Student: The target is a PPM-type phosphatase domain-containing protein from Verrucomicrobiota.

Target sequence: MQARESSPSIAALKWLADTHPGRYRTRNEDAFVLMCFDTRELCYLGKQGHMASEGKHFLFAVSDGIGGGKGGGYASQSALRSLSSLISQTFHRAASSHEIPYEVLLRRFVEHMHQRLLGLSRSYEECHRMGATLTLGWIHHEQLRFAHLGDSRLFHLRGPEQCRQLSEDHTVAAQKVRQGILTPQQAKRDAASHVLTRSLGAGARPDEPQVGSLTLSPGDRLLFCTDGLTDTLSDYRIAKTLYDPPPYLEGLDPMQSLIREALDGSGRDNLTAILVDCLPGESL

Starting minibinder: MKIEATSKNGLTRITIIDDDGKKTTKILDDPELHAVLYDIARKPNVESSEIYLEDGSKIVVPDN

The predicted pose of the binder on its target:
């Protein structure tokens, strides 16, 4: 009698992450986090790396702070720090579970961060109306599960012609498009294009996240980003930059290329992104 | 930056050694420890560190 050997189609993840205040802002109100864990180990991942995926859980998140001044930057950082603290207390149980209730846990993570920001808003005048977007991904066993609030974005890419936005924009302008009041082109120019309908923290109702899932394959890429990137770069420009960069980007890694393209186009807002590559076994 | 840490009785003594060799020591419970490690993981020039907890679990801060 022989035990069956399991060989996952994704052998490793490679990531690049960065943040930039933009060309004009003096403060960066974006935040990001990268973590992985198993039953015994929690790793705080740096801005770049490569790691075997077998038996590991990966968490990636970006957050765009809302509220201006010091409040916005404090909001995004506080949310992601609170998530990190929660994960540190729960990762062993989660990784040891026979059947993980991913949607339930993702909603609890969102609620935890939301309540943290509400508590700060009630306790400190400078935190009044503070809020943040959230785009959070959890990767385990070739499955992505994600939770999303706001207008940061999550893209899934399989090639230069296969860039799909998984996250739904939670803006008044996007809501008007769904209602048939605006065309997508009109929404780009609408005064409410930056007004959020969902977020963490004060002023958000409803605060229910979008939760979704996707099966990943070798060669897949995920891009988590704040709107500083996507206000400048279309889906086409993102895919072109990643798969067919022009010669003047030669020598830059994909994250440097995205940041440079966004800065060259506008640079009006903070830019934050995490790029995750799903690698096959032979990439070892 | 380099990190040295020892955990005992649910508390972690963490020493942060900056690039100039200056040491800052803190005693943190687990939630506070992880908030500090979150911040450190964003910084440049962090040497990889492993923190072993009393229950045998491990926390890793990777190179940056």
């Amino acid at each position: 009698m022989q035990a069956r050997e399991s060989s996952p189609s994704i052998a490793a993840l490679k990531w690049l992450a960065d943040t930039h205040p933009g060309r004009y802002r003096t403060r960066n109100e974006d935040a990001f986090v990268l973590m992985c864990f198993d039953t015994r180990e929690l790793c705080y991942l740096g801005k770049q790396g490569h790691m075997a995926s077998e038996g590991k859980h990966f968490l990636f998140a970006v957050s765009d702070g809302i509220g201006g001044g010091k409040g916005g930057g404090y909001a995004s950082q506080s949310a992601l720090r609170s998530l990190s603290s929660l994960i540190s207390q729960t990762f062993h149980r989660a990784a040891s579970s026979h059947e993980i209730p991913y949607e339930v846990l993702l909603r609890r993570f969102v609620e935890h961060m939301h309540q943290r920001l509400l508590g700060l808003s009630r306790s400190y005048e400078e935190c009044h109306r503070m809020g943040a977007t959230l785009t959070l991904g959890w990767i385990h066993h070739e499955q992505l599960r994600f939770a999303h609030l706001g207008d940061s974005r999550l893209f899934h890419l399989r090639g230069p012609e296969q860039c799909r936005q998984l996250s739904e924009d939670h803006t008044v302008a996007a809501q008007k498009v769904r209602q048939g009041i605006l065309t997508p082109q009109q929404a780009k120019r609408d005064a409410a294009s930056h007004v959020l309908t969902r977020s963490l923290g004060a002023g958000a109702r409803p605060d229910e996240p979008q939760v979704g899932s996707l099966t990943l394959s070798p060669g897949d890429r995920l891009l988590f980003c704040t709107d500083g990137l996507t206000d400048t770069l279309s889906d086409y420009r993102i895919a072109k930059t990643l798969y067919d960069p022009p010669p003047y980007l030669e020598g830059l890694d994909p994250m440097q290329s995205l940041i440079r393209e966004a800065l060259d186009g506008s640079g009006r807002d903070n830019l934050t992104a995490i790029l995750v590559d799903c690698l096959p076994g032979e990439s070892l | 930056m380099k990190i040295e840490a020892t955990s005992k009785n649910g508390l972690t003594r963490i020493t942060i050694i900056d690039d100039d060799g200056k040491k800052t020591t803190k005693i943190l419970d687990d939630p506070e420890l992880h908030a500090v490690l979150y911040d450190i993981a964003r910084k440049p020039n962090v040497e990889s560190s492993e923190i072993y907890l009393e229950d045998g679990s491990k926390i890793v801060v990777p190179d940056n």

Every structure and binding outcome we discuss comes from computation rather than laboratory measurement.

What does H34V do to the binder?

Tutor: It is predicted to weaken binding. His34, in the binder's helix, hydrogen bonds to target Tyr44 and rests against that ring and target Ser88. Valine's short side chain has no polar group, which may be why the model cannot place this candidate reliably. The starting design remains the parent, the one we make changes to.

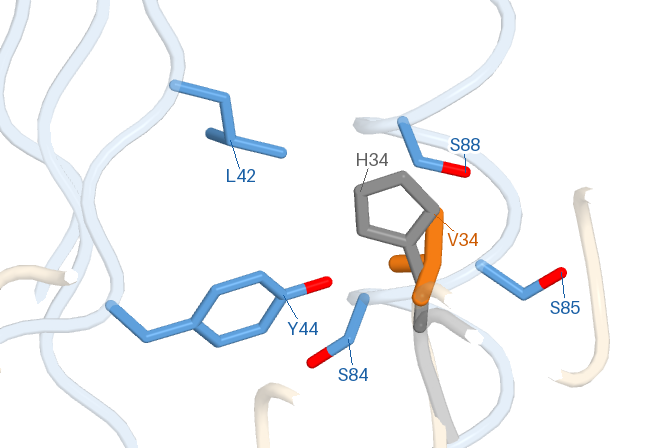
H34V laid onto the parent's pose, with the old side chain gray, the new one orange and target residues, including Tyr44 and Ser88, blue. Throughout, dashed lines are the polar contacts of just the one model drawn; the text counts only contacts that most of the models share.

Student: How about K58R/I59W/P62M?

Tutor: Predicted binding is much stronger, and this becomes the parent. On the binder strand that pairs with the target, Arg58 keeps lysine's salt bridge to target Glu41, while Trp59 lies against target Leu42 and Ser88 instead of Tyr44. In the following loop, Met62 touches target Leu45 and Met51 and adds a backbone hydrogen bond with Tyr44. Proline has no backbone NH, so replacing it plausibly extends the pairing, though the three changes share the credit.

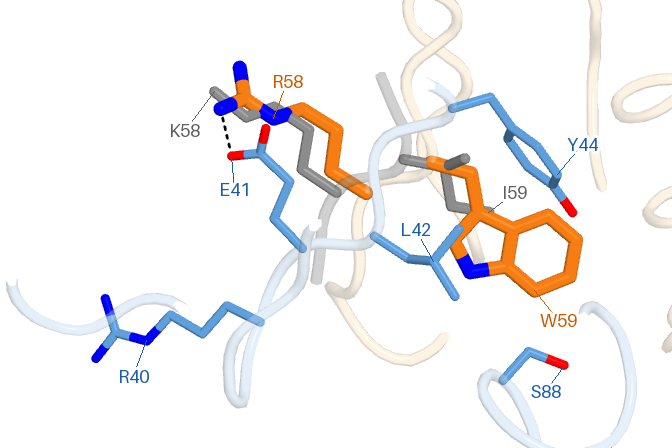
K58R and I59W beside target Glu41, Leu42, Tyr44 and Ser88.

Student: What happens with Y38E?

Tutor: Predicted affinity decreases sharply. The binder's Tyr38 reaches from the helix to target Val33, Leu80 and Arg81. With glutamate, no dependable complex emerges, probably because a smaller, charged group suits this partly hydrophobic patch poorly.

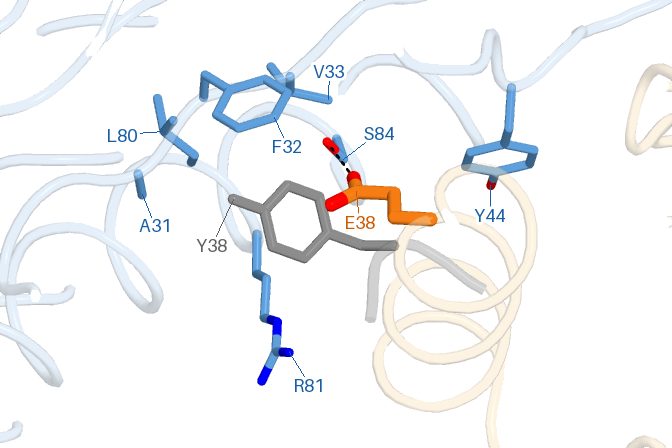
Y38E among target Val33, Leu80 and Arg81.

Student: And P31E?

Tutor: Predicted binding is essentially unchanged. Pro31, early in the binder's helix, has no consistent partner in this parent, whereas glutamate forms a salt bridge with target Arg116. That pair may gain little over interacting with water. The parent keeps proline.

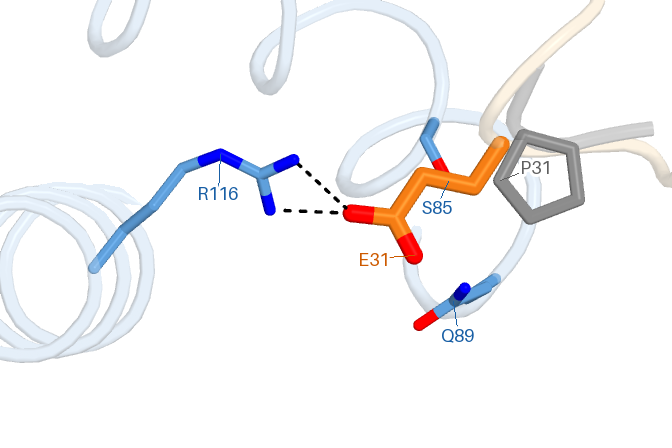
P31E near target Ser85, Gln89 and Arg116.

Student: What does M62Q do?

Tutor: It is computed to be highly favorable and gives us a new parent. The binder's Gln62 keeps the backbone bond with target Tyr44 and the contact with Leu45, trades Met51 for Cys43, and hydrogen bonds to the backbone of Gly46. An amide tip seems to suit this target loop better than methionine's nonpolar end. Elsewhere, binder Pro31 gains a backbone hydrogen bond to target Ser85, and binder Ala35 meets target Arg81.

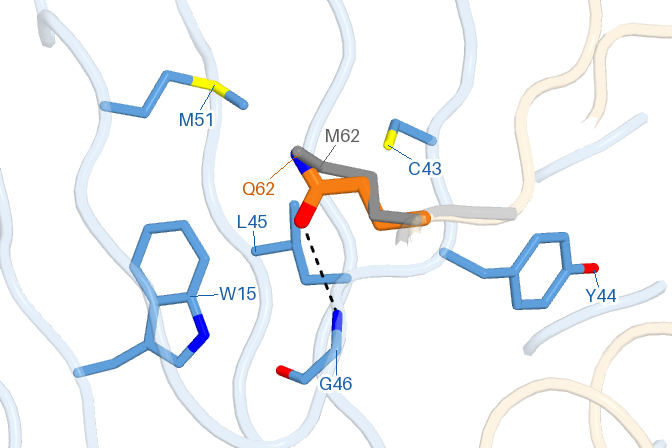
M62Q beside target Cys43, Tyr44, Leu45, Gly46 and Met51.

Student: How does R58K/W59I/D63P compare?

Tutor: It is about as likely to bind, by the model, so the parent stands. The binder's Lys58 preserves the salt bridge to target Glu41, Ile59 leans on target Tyr44 instead of Leu42, and loop position 63 only grazes target Gly46 either way. Binder Ser57 loses its contact with target Arg40. These effects may be small or may cancel.

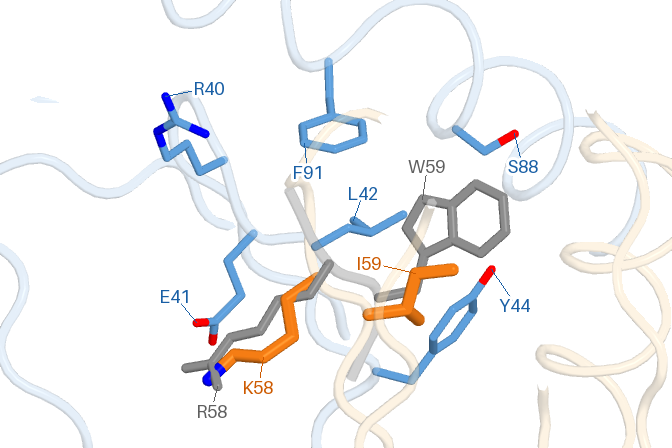
R58K and W59I near target Arg40, Glu41, Leu42 and Tyr44.

Student: What about H34V/V60I/Q62V?

Tutor: Predicted binding is far weaker, with no trustworthy placement. The binder gives up the side chains that hydrogen bond to target Tyr44 and Gly46. It also enlarges Val60, a strand residue that fits against target Glu41 and Cys43. H34V is unfavorable alone, but the shares of the other changes are unknown.

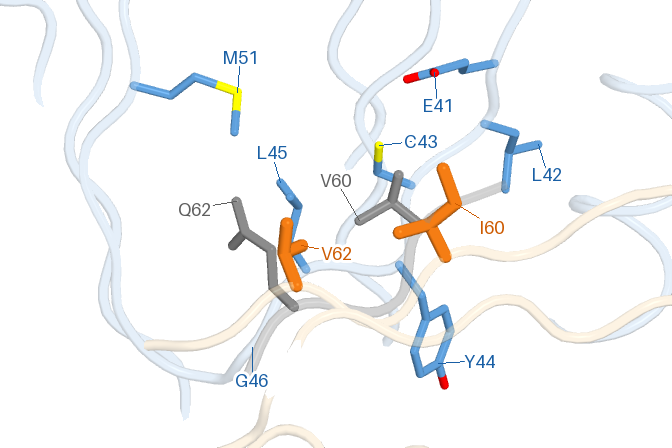
Q62V and V60I beside target Glu41, Cys43, Tyr44 and Gly46.

Student: And R58I/Q62A/D63E?

Tutor: This candidate is much less likely to bind, by the model. The backbone pairing survives, but binder Ile58 cannot form the salt bridge to target Glu41, and Ala62 loses target Cys43 and Gly46. Binder Glu63 finds no lasting partner, and contacts from binder Pro31, His34 and Ser57 also drop away. Backbone pairing apparently needs support from the side chains.

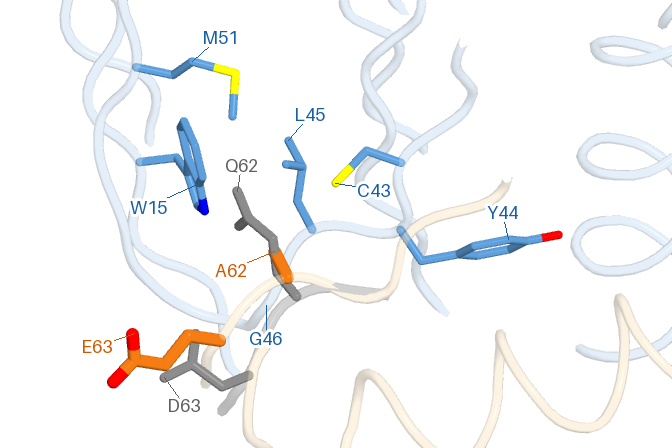
Q62A and D63E near target Cys43, Leu45 and Gly46.

Student: What comes of H34N/D39N/S57M?

Tutor: The combination is computed to be strongly unfavorable. In the parent, His34 engages target Tyr44, Asp39 in the helix forms a salt bridge with target Arg81, and Ser57 in the strand hydrogen bonds to target His92. The changes remove a ring, a charge and a hydroxyl together. The model settles on no convincing complex, so we cannot tell which loss matters most.

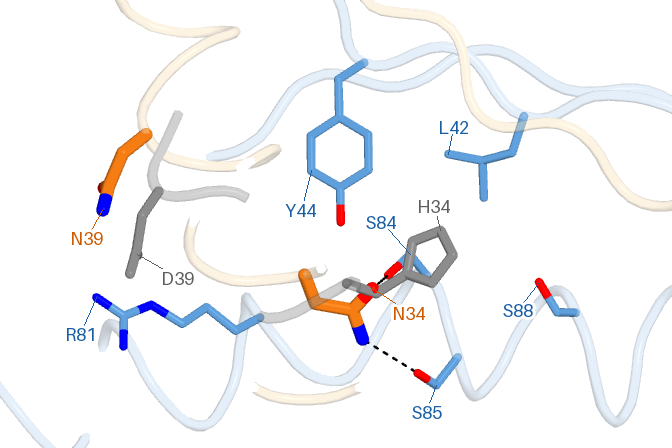
H34N and D39N with target Tyr44, Arg81 and Ser88.

Student: What does R58Y do by itself?

Tutor: It is predicted to weaken binding greatly, leaving the binder's position uncertain. Arginine and lysine at this site both pair with the negative charge of target Glu41. Tyrosine is neutral and less flexible, so losing that salt bridge is a likely cause.

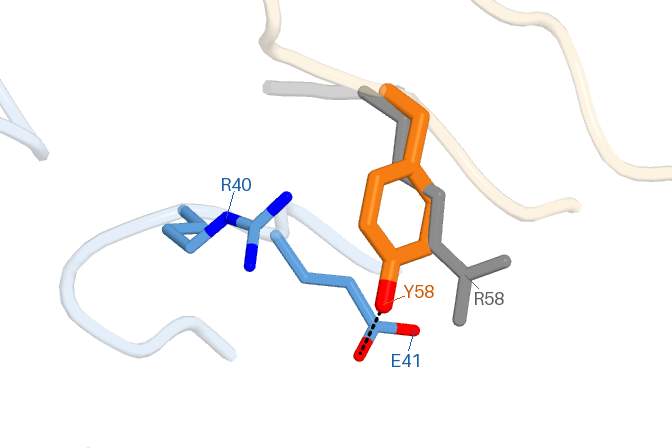
R58Y beside target Arg40 and Glu41.

Student: How does H34E/D39Q/W59I fare?

Tutor: Predicted affinity decreases steeply, and there is no reliable structure to inspect. The binder's Ile59 appears in other candidates that dock well, so suspicion falls on the helix: glutamate removes the ring that meets target Tyr44, and glutamine removes the charge facing target Arg81.

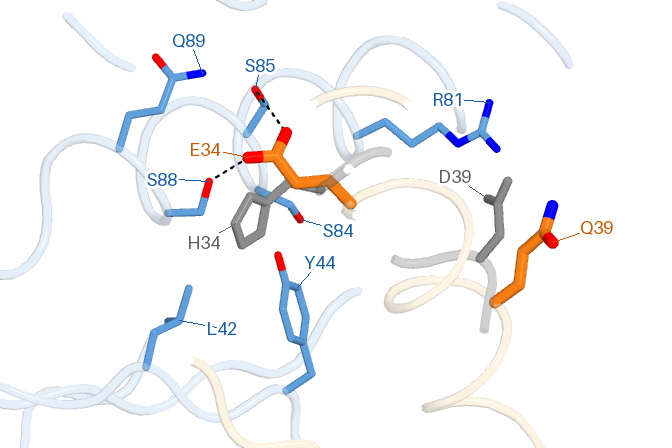
H34E and D39Q near target Tyr44, Arg81 and Ser88.

Student: And A35E/R58Y/V60W?

Tutor: Predicted binding is much weaker. The binder's Glu35 touches target Arg81, as alanine does, without forming a salt bridge. Tyr58 hydrogen bonds to target Glu41 but loses the charge pairing and the backbone bond with target Arg40. Trp60 contacts target Met51 in place of Glu41, and binder Gln62 loses its bond to target Gly46. The larger rings may disturb the strand's fit.

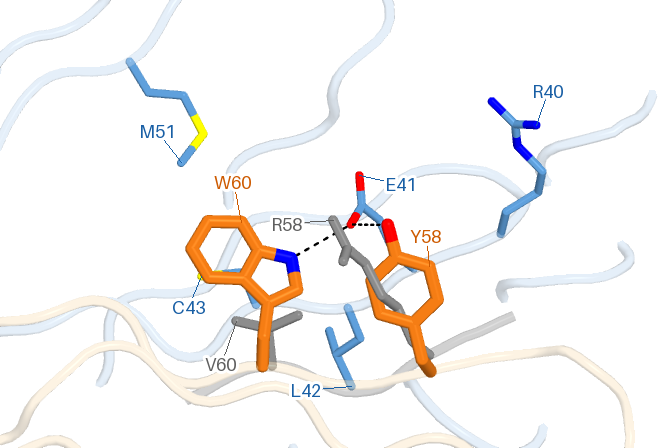
V60W and R58Y with target Arg40, Glu41, Cys43 and Met51.

Student: What does P31E do now that the parent has Gln62?

Tutor: Here it is computed to be very unfavorable. In this parent, Pro31 has a backbone hydrogen bond to target Ser85. Glutamate loses it and only brushes target Arg116. Binder His34 gains target Ser84 but no longer nestles against Tyr44 and Ser88, and binder Ala35 leaves target Arg81. Proline may help seat the helix in this arrangement, which would explain why a change that is neutral in one parent is costly in another.

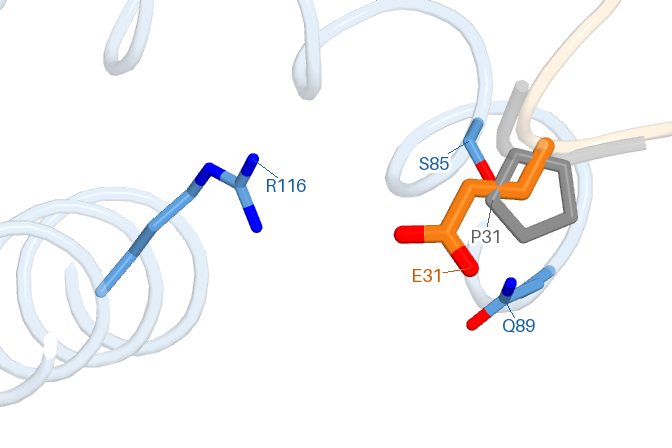
P31E beside target Ser85, Gln89 and Arg116.

Student: What about A41S/W59I/D63P?

Tutor: Predicted affinity increases, and this candidate becomes the parent. Ser41 in the binder's helix touches target Tyr44 just as alanine does, Ile59 contacts target Tyr44 instead of Leu42, and Pro63 still hardly reaches target Gly46. The contacts do not clearly explain the gain. W59I/D63P makes no difference alongside R58K, so adding Ser41 or keeping Arg58 may matter, but neither is isolated.

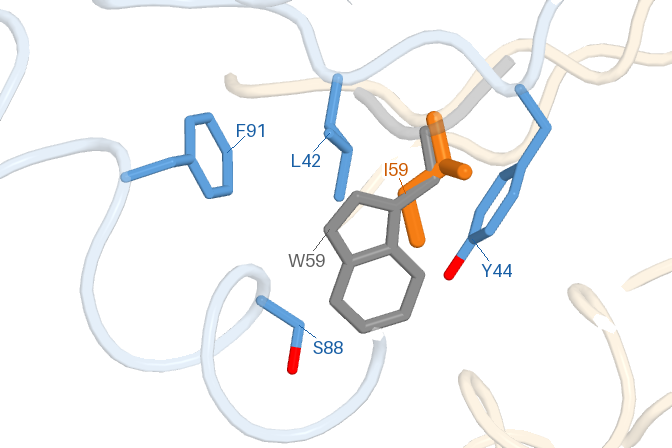
W59I among target Leu42, Tyr44, Ser88 and Phe91.

Student: And P31N?

Tutor: Predicted affinity stays about level. The binder's Asn31 keeps the backbone bond to target Ser85 and adds a hydrogen bond to Gln89, while binder His34 gains contacts with target Ser84 and Ser88. Proline is therefore not the only residue that fits, but the added bonds bring no evident benefit, and the parent is retained.

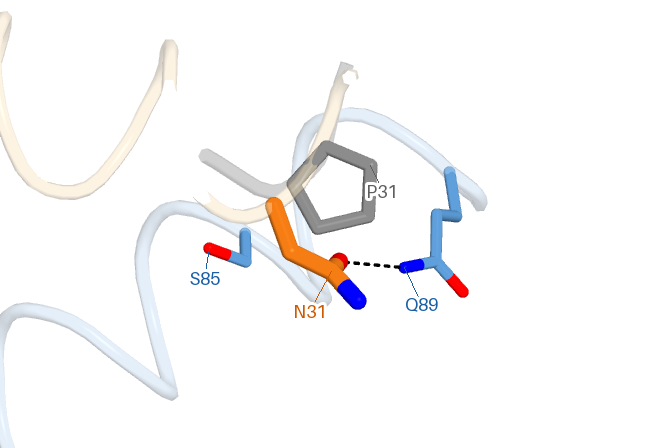
P31N near target Ser85 and Gln89.

Student: How does I27E/P31E/V36F turn out?

Tutor: It is less likely to bind, by the model. The binder's Glu31 loses the backbone bond to target Ser85, although binder Val61 picks up a contact with target Tyr44. Binder positions 27, in another strand, and 36, in the helix, have no persistent target contact before or after, so any effect of theirs may act through the binder's own fold.

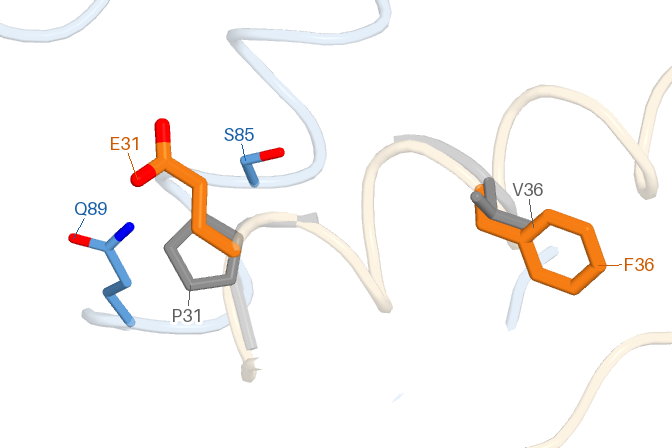
P31E and V36F with target Ser85 and Gln89.

Student: What happens with R58Q/V60Y/N64Q?

Tutor: These changes are predicted to weaken binding. The binder's Gln58 keeps its backbone bonds but loses target Glu41, while Tyr60 has the same partners as valine. At the binder's tip, Gln64 hydrogen bonds to the backbone of target Leu45 instead of Lys47. The missing salt bridge is a plausible cause, consistent with the other uncharged residues at position 58.

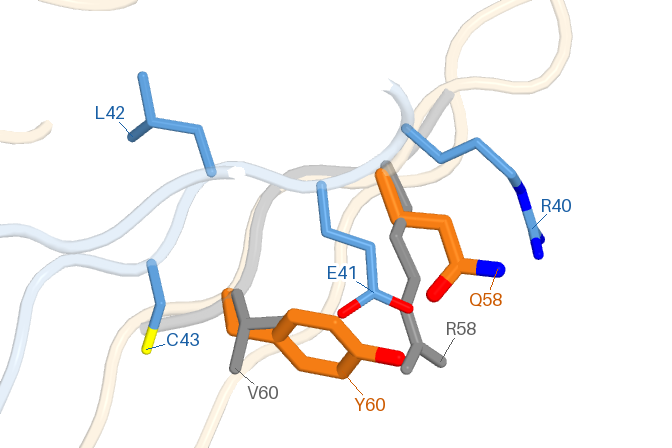
V60Y and R58Q beside target Arg40, Glu41, Leu42 and Cys43.

Student: Which candidate ranks highest overall?

Tutor: The parent that comes from A41S/W59I/D63P. It differs from the start by A41S/K58R/P62Q/D63P, its predicted binding is far stronger, and its interface is modelled with confidence.

Final sequence: MKIEATSKNGLTRITIIDDDGKKTTKILDDPELHAVLYDISRKPNVESSEIYLEDGSRIVVQPN

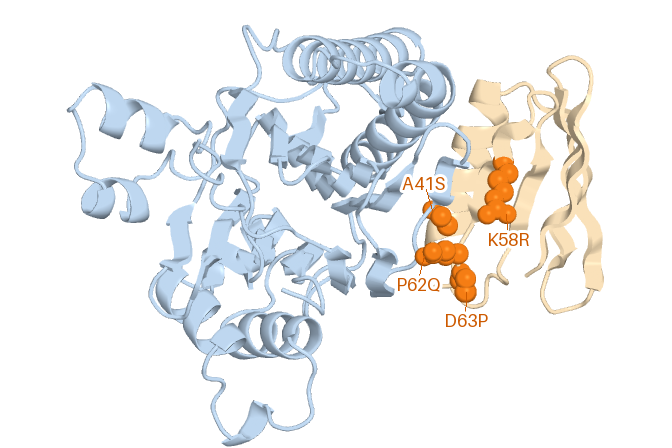
The whole final complex, with the target pale blue, the binder pale orange and side chains that differ from the start as orange spheres.

Student: So what does this target want from a binder?

Tutor: The predictions favor a strand and adjoining loop whose backbone pairs with target Arg40, Leu42 and Tyr44. Along it, they favor a positive side chain at binder position 58 for target Glu41, and glutamine at 62 to reach the backbone of target Gly46. Position 59 accepts hydrophobic isoleucine or tryptophan. Compact valine serves at 60, though larger residues appear only alongside other changes.

On the binder's helix, they favor His34 against target Tyr44 and an aromatic Tyr38 against target Val33, Leu80 and Arg81. The best candidate also keeps acidic Asp39 opposite target Arg81, though its contribution is never isolated. Proline or asparagine at 31 preserves the backbone bond to target Ser85.

The predictions argue against an uncharged residue at binder position 58, valine at 34, glutamate at 38 and, once Gln62 is present, glutamate at 31. An extra polar contact does not always raise predicted affinity, so judge each change in the parent that will carry it.